Q: The target is a Barnase-EndoU-ColicinE5/D-RelE-like nuclease domain from an Aenigmatarchaeota archaeon, and the binder is an antibody Fv, numbered sequentially along each chain.

Target: MHLFKDKFGRNIRLTEERLQHIITDHPELLKPTGKIEETLMFPSIVIKSEDDPYVWLYYRPYKVFTRQKSFLLVIVKISNGEGFAITAFFVKNLQKGEVVWKA

Starting design: VH: QVQLLQSGAELVRPGASVTLSCKASGYFSASDVIHWVKQTPVRGLDWIGAFEPISSRAASNQKVKGRAILTADKSSSTAYMELRSLTSEDSAVYYCTRGNLIRDDRVWGTGTTVTVSS VL: DVLMTQTPLSLPVSLGGQASISCRSSQSLTLSDGTTLLEWYLQKPGQSPKLLIYKGSNRFSGVPDRFSGSGSGTDFTLKISRVETEDLGVYYCFQSISPTKTFGGGTKLEIK

Predicted complex (target, then binder):
């Protein structure tokens, strides 16, 4: 079990099962725990998902292997002031939704 | 209770493509994952691939890599699998099944029989 | 790919008896915190597969307590006590630890 703080001071848990999912299904994200922690604490933008207001999308820019700038997206389900890290992977574009914080 | 309704039986020629659909009775959750599973009498259950609606990412078994295209339409709560360049070895029952990244949940579709006849 | 080997292929059993089905994986399915990424499914004749056991030993909602999953690492067992006619069908183990998910070859449970 990994426990991180997000930008808003909430506890975000990442289980070993979710970490295994990220490693196996998103292998381009090397050493994922460090980048996930950094993105949760120091995002460039945080969006509430258009489909579910309890799903929060944390974005942080990184320069990735392909030489294109991409965002690490960390997807979190918020419940009772705490969070559960669902997955993390690189994207080129932001999803639509309510911007709740921007650096 | 959410149910997964799959499209009807398909009879196709070798070399053709087929698109199978899998419709949920409710909305897909952001944390849902749609899996596709092939079944034949000889080999039993074979995992084909999975699609994550929230990320729009797909993964597939190497045995079908390049031939299987997995997608979903959130507005219609329908997942799709297109299988290209069909051979007689693709004759099977194909299931969709929905899992969830947070909940330990599993719902199976009714299955679609595909028959590839030469 | 992770190879999943089930034994036996066919398992005749008396009503009210016990059944034991083995599944062996070519790699460990157990994570560092003890979480085991192994599931058991039953497919009854003419039906879609149904989840029985997840994470190695947890019974899915509505599954009777006469079903039990055990094991860790590479060796797993599904046990069925007091077998009933509704338990007949093909049982599959399934791993989700690797990018390519795999099922075992199946075990057909039959009445003697």
């Amino acid at each position: 079990m990994h426990l991180f703080k997000d930008k808003f001071g909430r506890n975000i848990r990442l289980t070993e099962e979710r970490l295994q999912h990220i490693i196996t299904d998103h292998p381009e994200l090397l050493k994922p725990t460090g980048k996930i922690e950094e993105t949760l604490m120091f995002p460039s933008i945080v969006i509430k998902s258009e489909d579910d207001p309890y799903v929060w999308l944390y974005y942080r820019p990184y320069k990735v292997f392909t030489r294109q700038k991409s965002f690490l997206l960390v997807i979190v389900k918020i419940s009772n002031g705490e969070g559960f890290a669902i997955t993390a992977f690189f994207v080129k574009n932001l999803q639509k939704g309510e911007v709740v914080w921007k650096a | 209770q959410v149910q997964l309704l799959q499209s009807g039986a398909e009879l196709v020629r070798p070399g053709a493509s087929v698109t199978l659909s899998c419709k949920a009775s409710g909305y897909f959750s952001a944390s849902d994952v749609i899996h596709w599973v092939k079944q034949t009498p000889v080999r039993g259950l074979d995992w084909i691939g999975a699609f994550e609606p929230i990320s729009s990412r797909a993964a597939s078994n190497q045995k079908v890599k390049g031939r299987a295209i997995l997608t979903a339409d959130k507005s219609s709560s329908t997942a799709y699998m297109e299988l290209r360049s069909l051979t007689s070895e693709d004759s099977a029952v194909y299931y969709c099944t929905r899992g969830n990244l947070i909940r330990d949940d599993r719902v199976w579709g009714t299955g679609t029989t595909v028959t590839v006849s030469s | 790919d992770v190879l999943m080997t089930q034994t036996p292929l066919s398992l005749p059993v008396s009503l009210g008896g016990q059944a034991s089905i083995s599944c062996r994986s070519s790699q460990s399915l157990t994570l560092s915190d003890g979480t085991t990424l192994l599931e058991w499914y039953l497919q009854k004749p003419g039906q879609s597969p149904k989840l029985l056991i997840y994470k190695g030993s947890n019974r899915f909602s509505g599954v009777p307590d006469r079903f039990s999953g055990s094991g860790s690492g590479t060796d797993f067992t599904l046990k069925i006590s007091r077998v009933e006619t509704e338990d007949l069908g093909v049982y599959y183990c399934f791993q989700s630890i690797s990018p390519t998910k795999t099922f075992g070859g199946g075990t057909k449970l039959e009445i003697k």

How does it sit?

A: Every structure and outcome here is a computer prediction, not a measurement. Heavy-chain CDR-H2 and CDR-H3 cover a hydrophobic patch around target Ile75, Ile86 and Phe89, and heavy-chain Lys74 forms a salt bridge with target Asp51. The light chain lies along the target helix from Glu16 to Asp25. Each mutant is compared with the reference, the best design so far.

Q: Heavy-chain Ser55 rests against target Phe89, and heavy-chain Leu101 against target Arg18 and Ile86. What do S55T and L101Y do?

A: The mutant ranks lower. Both larger residues keep their partners, but heavy-chain Ile54 loses its backbone hydrogen bond to target Gln95, and heavy-chain Arg57 its salt bridge to target Glu28. Added bulk may nudge the loops.

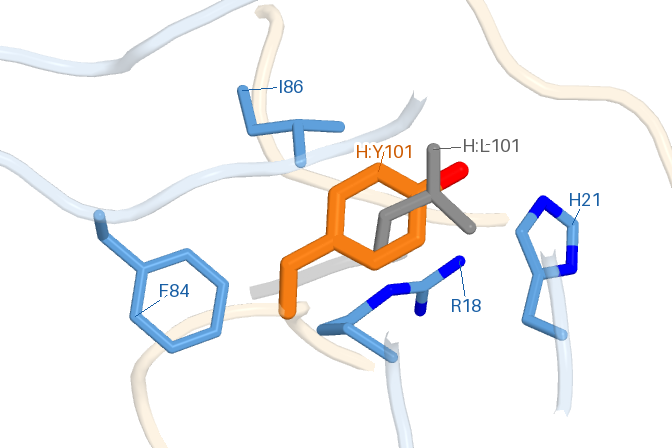
Heavy-chain L101Y near target Arg18 and Ile86, with the old side chain gray, the new orange and target residues blue. Only one of the repeated predictions is pictured each time, with dashes for its possible hydrogen bonds; the text follows the consensus of the predictions, so the two can differ.

Q: What about heavy-chain I54L with light-chain L31F?

A: Ile54 meets target Ile75 and Gln95; Leu31 lies against target Glu16, Glu17 and Gln20. The pair is predicted to bind far worse. No reliable placement emerges, so contacts cannot explain why.

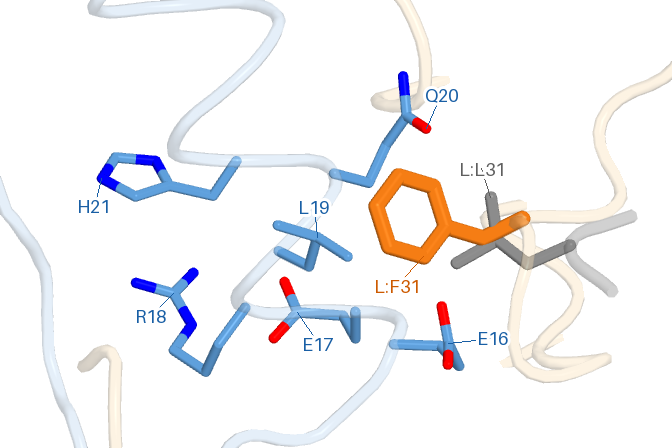
Light-chain L31F, overlaid on the reference pose, beside target Glu16, Glu17 and Gln20.

Q: And heavy-chain S55G with light-chain L37V?

A: Ser55 touches target Phe89, while Leu37 grazes target Glu17 and Gln20. Shrinking both is predicted to impair binding. Neither replacement holds a contact, the antibody shifts, and CDR-H2 loses polar bonds, perhaps for lack of support.

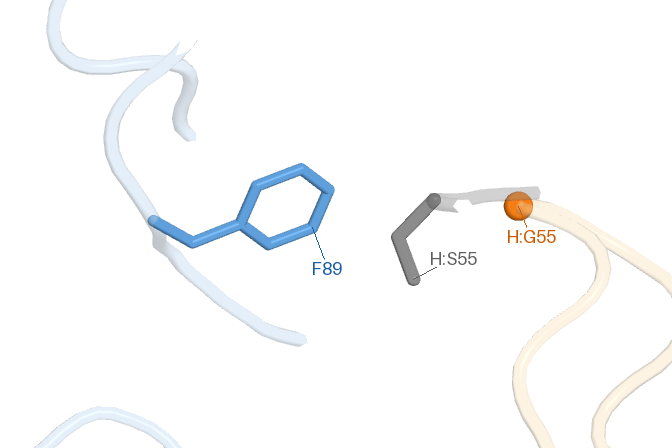
Heavy-chain S55G beside target Phe89.

Q: Suppose light-chain L31F comes with light-chain P99L?

A: Leu31 and Pro99 both lean on the target helix, Pro99 at Thr24. This ranks far lower. The placement is again uncertain, though losing proline's rigidity could unsettle CDR-L3.

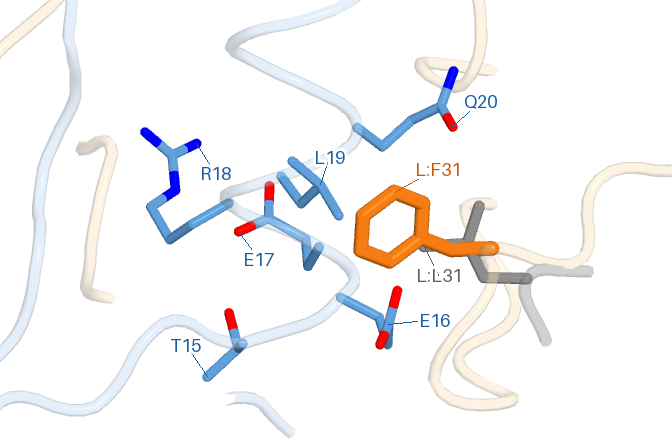
Light-chain L31F, overlaid on the reference pose, near target Glu16 through Gln20.

Q: And L31F with light-chain I97R?

A: Ile97, like Leu31, nestles against target Gln20, and hydrogen-bonds to it through the backbone. Predicted binding is far worse, with no dependable pose. The recurring phenylalanine may be too bulky against the helix, but it never appears alone.

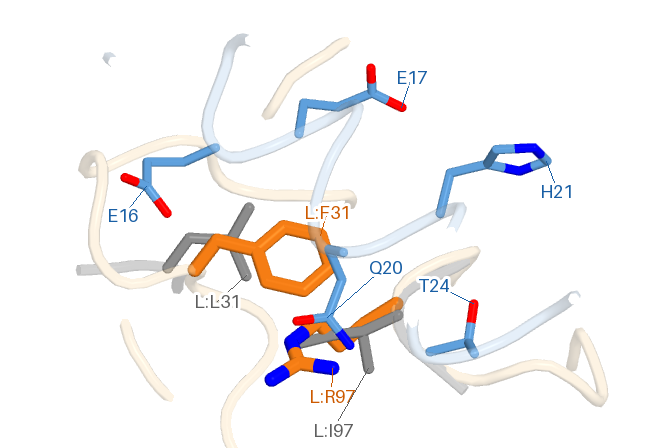
Light-chain L31F and I97R, overlaid on the reference pose, near target Glu17, Gln20 and Thr24.

Q: Heavy-chain Glu52 hydrogen-bonds to target His21 but sits near the like-charged target Asp25. How does E52I fare with heavy-chain S55V, at the Phe89 contact?

A: It ranks lower. Ile52 holds no contact, and Val55 reaches target Ile75 and Phe89 while heavy-chain Ile54 leaves that isoleucine. Relieving repulsion may not repay the lost hydrogen bond.

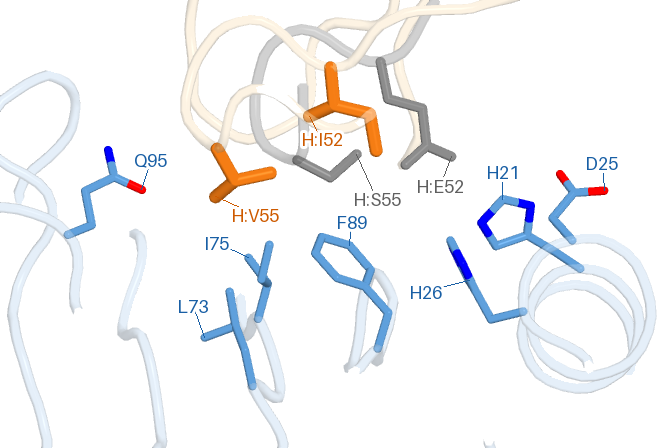
Heavy-chain S55V and E52I near target His21, Asp25, Ile75 and Phe89.

Q: What happens with heavy-chain A30S and P53L?

A: Ala30 only brushes target Val55, and Pro53 has no lasting contact. The mutant ranks higher and becomes the reference. Ser30 hydrogen-bonds to target Asp51, a natural partner for a hydroxyl. Leu53 stays off the target but may reshape its loop: heavy-chain Ile54 gains target Phe89, while heavy-chain Glu52 loses target His21. Either change could be responsible.

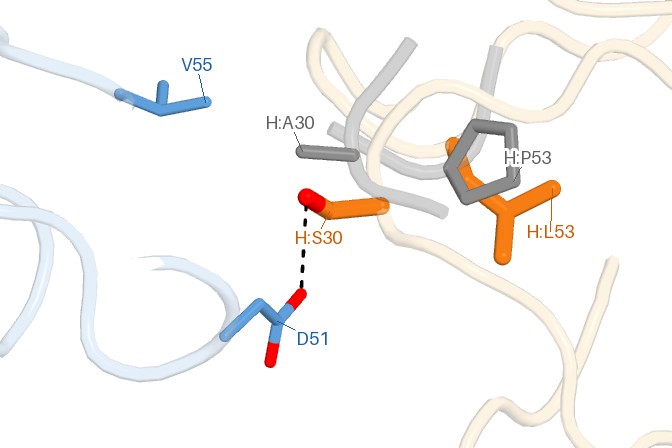
Heavy-chain A30S and P53L with target Asp51 and Val55.

Q: How about heavy-chain G99S with light-chain K101R?

A: Gly99 has no steady partner; Lys101 forms a salt bridge with target Asp25. These changes are predicted to improve binding, and both carry forward. Ser99 makes no contact and Arg101 keeps the bridge, so the cause is unclear. Arginine may grip the carboxylate better, or serine stiffen CDR-H3.

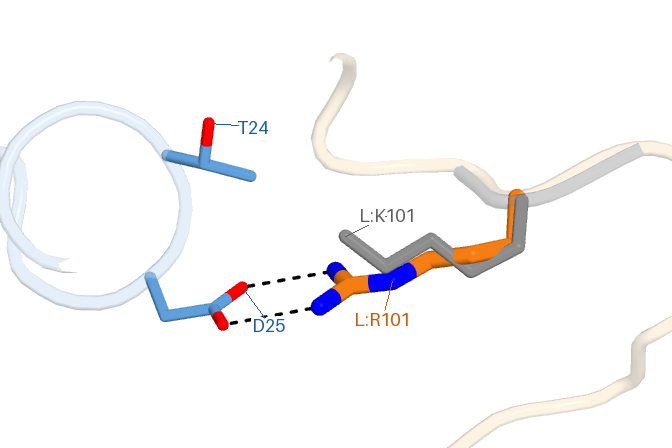
Light-chain K101R near target Thr24 and Asp25.

Q: What of heavy-chain E52Y with light-chain D33N?

A: Glu52 now hydrogen-bonds to target His26, and Asp33 lies against target Glu16. Replacing both acids ranks far lower. Tyr52 meets target His21 and bonds to Asp25, and Asn33 keeps its contact, but heavy-chain Glu52's and Arg57's bonds to target His26 disappear. That polar network may matter more than the repulsion.

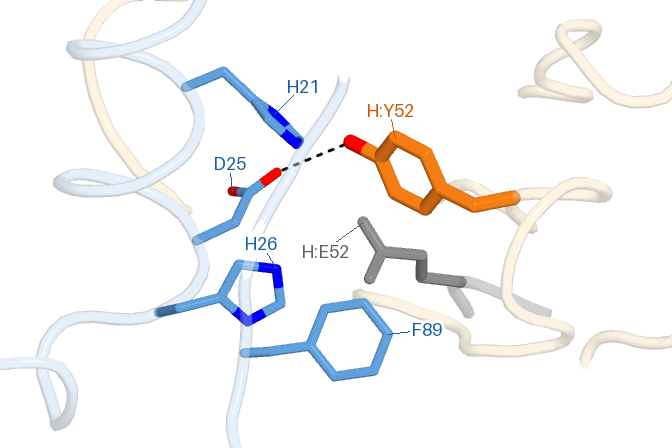
Heavy-chain E52Y among target His21, Asp25, His26 and Phe89.

Q: And heavy-chain E52L with S55I, where the old residues meet target His26 and Phe89?

A: The mutant is predicted to bind far worse. The antibody shifts, Leu52 finds no partner, and Ile55 only skims target Ile75 and Thr87. Leucine cannot replace the hydrogen bond, and isoleucine may crowd the loop.

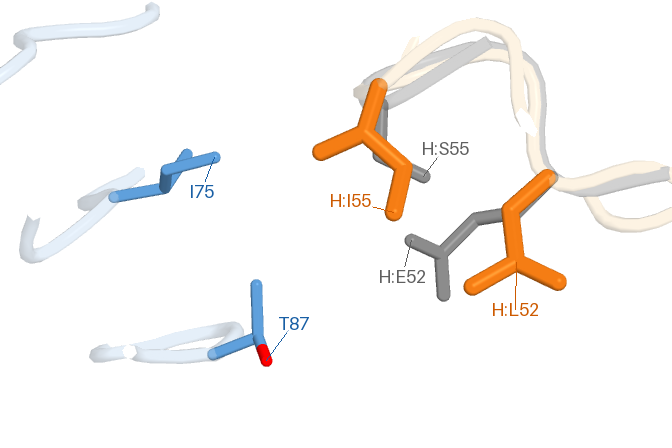
Heavy-chain S55I and E52L near target Ile75 and Thr87, with the reference overlaid on the new pose.

Q: What if heavy-chain S30A and light-chain R101K restore the residues originally facing target Asp51 and Asp25?

A: Ser30 hydrogen-bonds to the first acid and Arg101 bridges to the second. Reverting them ranks lower. Lys101 keeps the bridge while Ala30 loses the hydrogen bonding, which points toward the serine without isolating it.

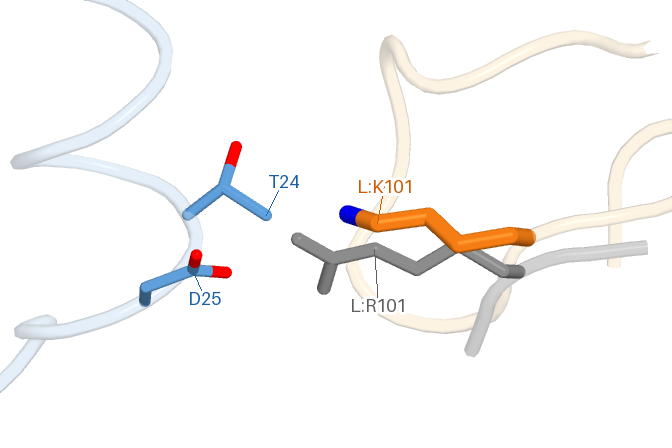
Light-chain R101K near target Thr24 and Asp25.

Q: What do heavy-chain S31F and R57N do?

A: Ser31 has no steady contact, whereas Arg57 engages target His26, Glu28, Phe89 and the Phe90 backbone. The mutant is predicted to bind better and becomes the reference. Phe31 settles against target Val55, Ile75 and Ile86, and Asn57 hydrogen-bonds to the target's Asp25 backbone. Covering that hydrophobic surface plausibly outweighs the lost arginine contacts, though the changes are not separated.

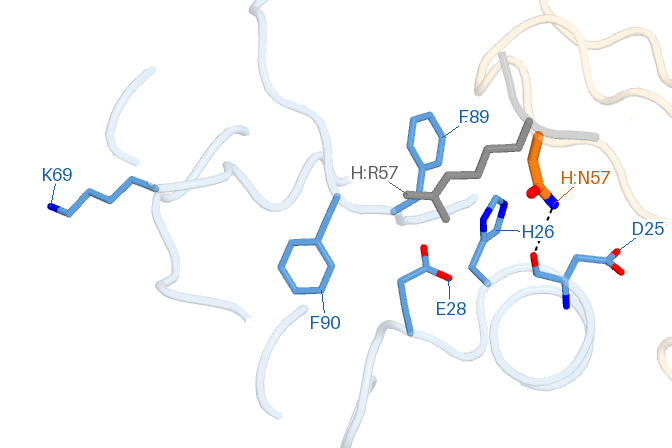
Heavy-chain R57N near target Asp25, His26, Glu28 and Phe89.

Q: How does heavy-chain S55N fare with light-chain I97L?

A: Ser55 touches target Phe89; Ile97 rests on target Gln20, with backbone bonds to it and Thr24. The pair ranks far lower. Asn55 keeps its contact, but Leu97 loses the Gln20 hydrogen bond, and heavy-chain Phe31 leaves target Ile86. Small shape differences may disturb the fit.

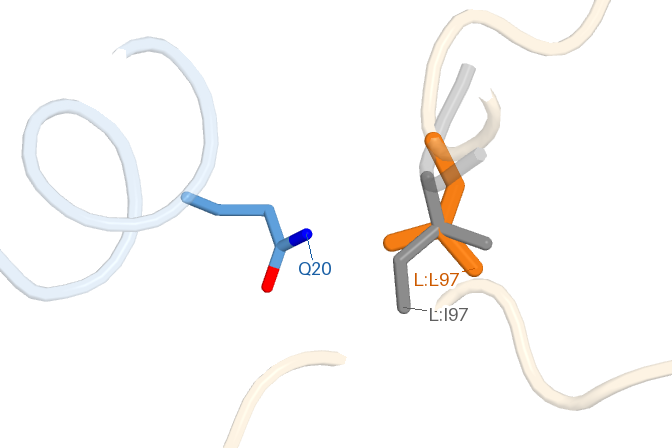
Light-chain I97L beside target Gln20.

Q: And heavy-chain I54D with light-chain T35I?

A: Ile54 lies against target Ile75 and Phe89, and Thr35 against target Glu17. The changes are predicted to impair binding greatly. Ile35 keeps its contact, but Asp54 loses target Ile75. A carboxylate on this hydrophobic patch is probably costly.

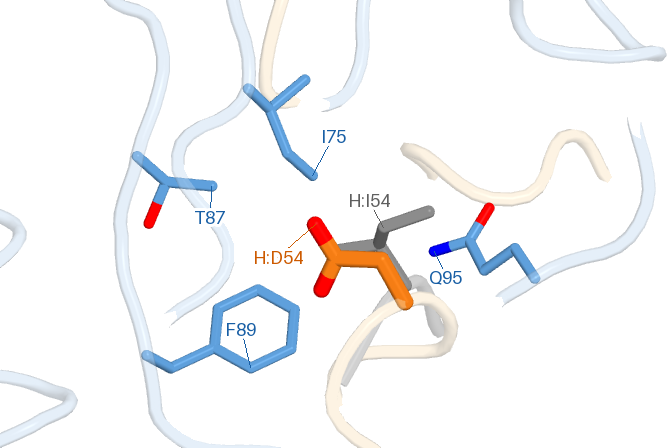
Heavy-chain I54D near target Ile75 and Phe89.

Q: Heavy-chain Phe31 covers target Val55, Ile75 and Ile86, and heavy-chain Ile102 also touches Ile86. What about F31L with I102L?

A: The ranking is about level, and the reference stays. Leu31 keeps only target Ile86, while Leu102 adds target Lys77 and Phe84, so loss and gain may cancel.

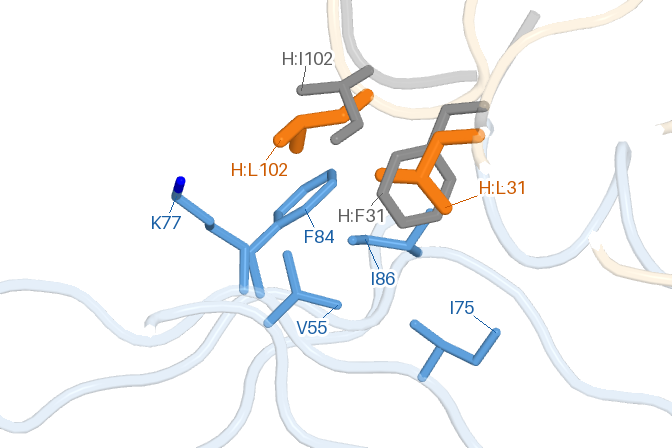
Heavy-chain F31L and I102L near target Val55, Ile75, Lys77, Phe84 and Ile86.

Q: What about heavy-chain S55L with light-chain D33E, whose old side chains touch target Phe89 and Glu16 respectively?

A: This ranks far lower. Leu55 keeps its contact, and Glu33 bonds to the target's Glu16 backbone but brings like charges together. Heavy-chain Phe31 and Leu101 lose contacts, so repulsion and crowding could both contribute.

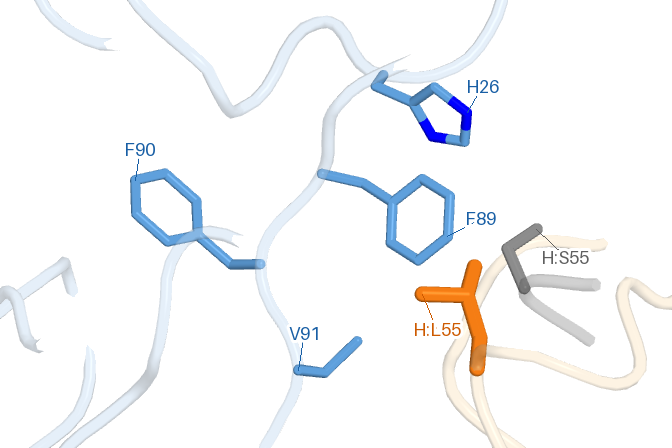
Heavy-chain S55L near target His26 and Phe89.

Q: And heavy-chain S55M with L101F?

A: Ser55 meets target Phe89; Leu101 touches target Ile86 and Thr87 and bonds through its backbone to target Arg18. The mutant is predicted to bind much worse. Met55 adds target His26 and Phe101 adds target His21, but the Arg18 bond goes and heavy-chain Phe31 leaves target Ile86. The larger residues may displace their neighbors.

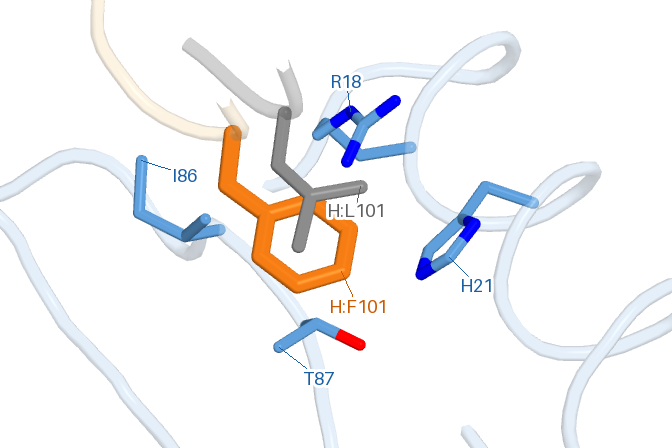
Heavy-chain L101F among target Arg18, His21, Ile86 and Thr87.

Q: What do light-chain S32R and S98T do?

A: The serines just graze target Glu16 and Thr24 respectively. Predicted binding is essentially unchanged, so neither change is kept. Arg32 leans on target Glu16 without forming a salt bridge, and Thr98 remains peripheral, which may explain the indifference.

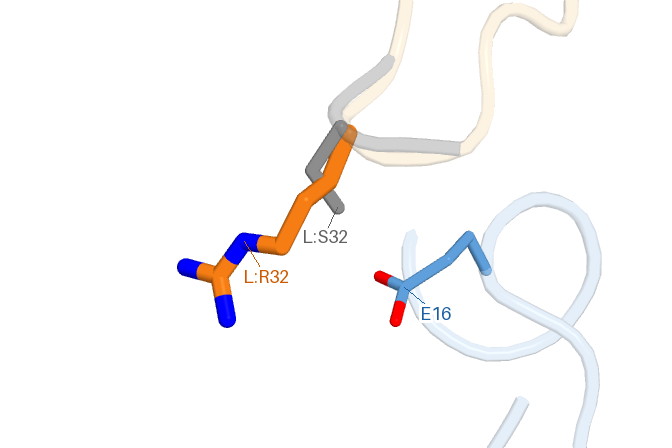
Light-chain S32R beside target Glu16.

Q: Which design is best overall?

A: The one carrying heavy-chain A30S, S31F, P53L, R57N and G99S with light-chain K101R. It ranks far higher than the start, with a confidently predicted interface.

Final design: VH: QVQLLQSGAELVRPGASVTLSCKASGYFSSFDVIHWVKQTPVRGLDWIGAFELISSNAASNQKVKGRAILTADKSSSTAYMELRSLTSEDSAVYYCTRSNLIRDDRVWGTGTTVTVSS VL: DVLMTQTPLSLPVSLGGQASISCRSSQSLTLSDGTTLLEWYLQKPGQSPKLLIYKGSNRFSGVPDRFSGSGSGTDFTLKISRVETEDLGVYYCFQSISPTRTFGGGTKLEIK

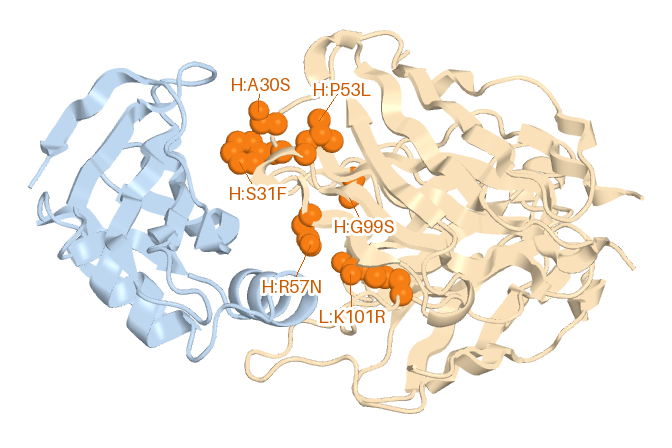
The final complex, target pale blue and binder pale orange, with side chains that differ from the start as orange spheres.

Q: What does this target want from a binder?

A: The predictions favor hydrophobic cover over target Val55, Ile75, Ile86 and Phe89, supplied by heavy-chain Phe31, Ile54, Leu101 and Ile102, with a small serine at heavy-chain 55. Around it they favor polar partners: heavy-chain Ser30 and Lys74 for target Asp51, heavy-chain Glu52 for target His26, and light-chain Arg101 and heavy-chain Asn57 for target Asp25. Light-chain Leu31, Ile97 and Pro99 supply compact nonpolar shapes along the helix.

They disfavor replacing heavy-chain Glu52 or Ser55, a charge at heavy-chain 54, and aromatic rings at heavy-chain 101 or light-chain 31. Because the changes come in pairs, each single-position preference remains an inference.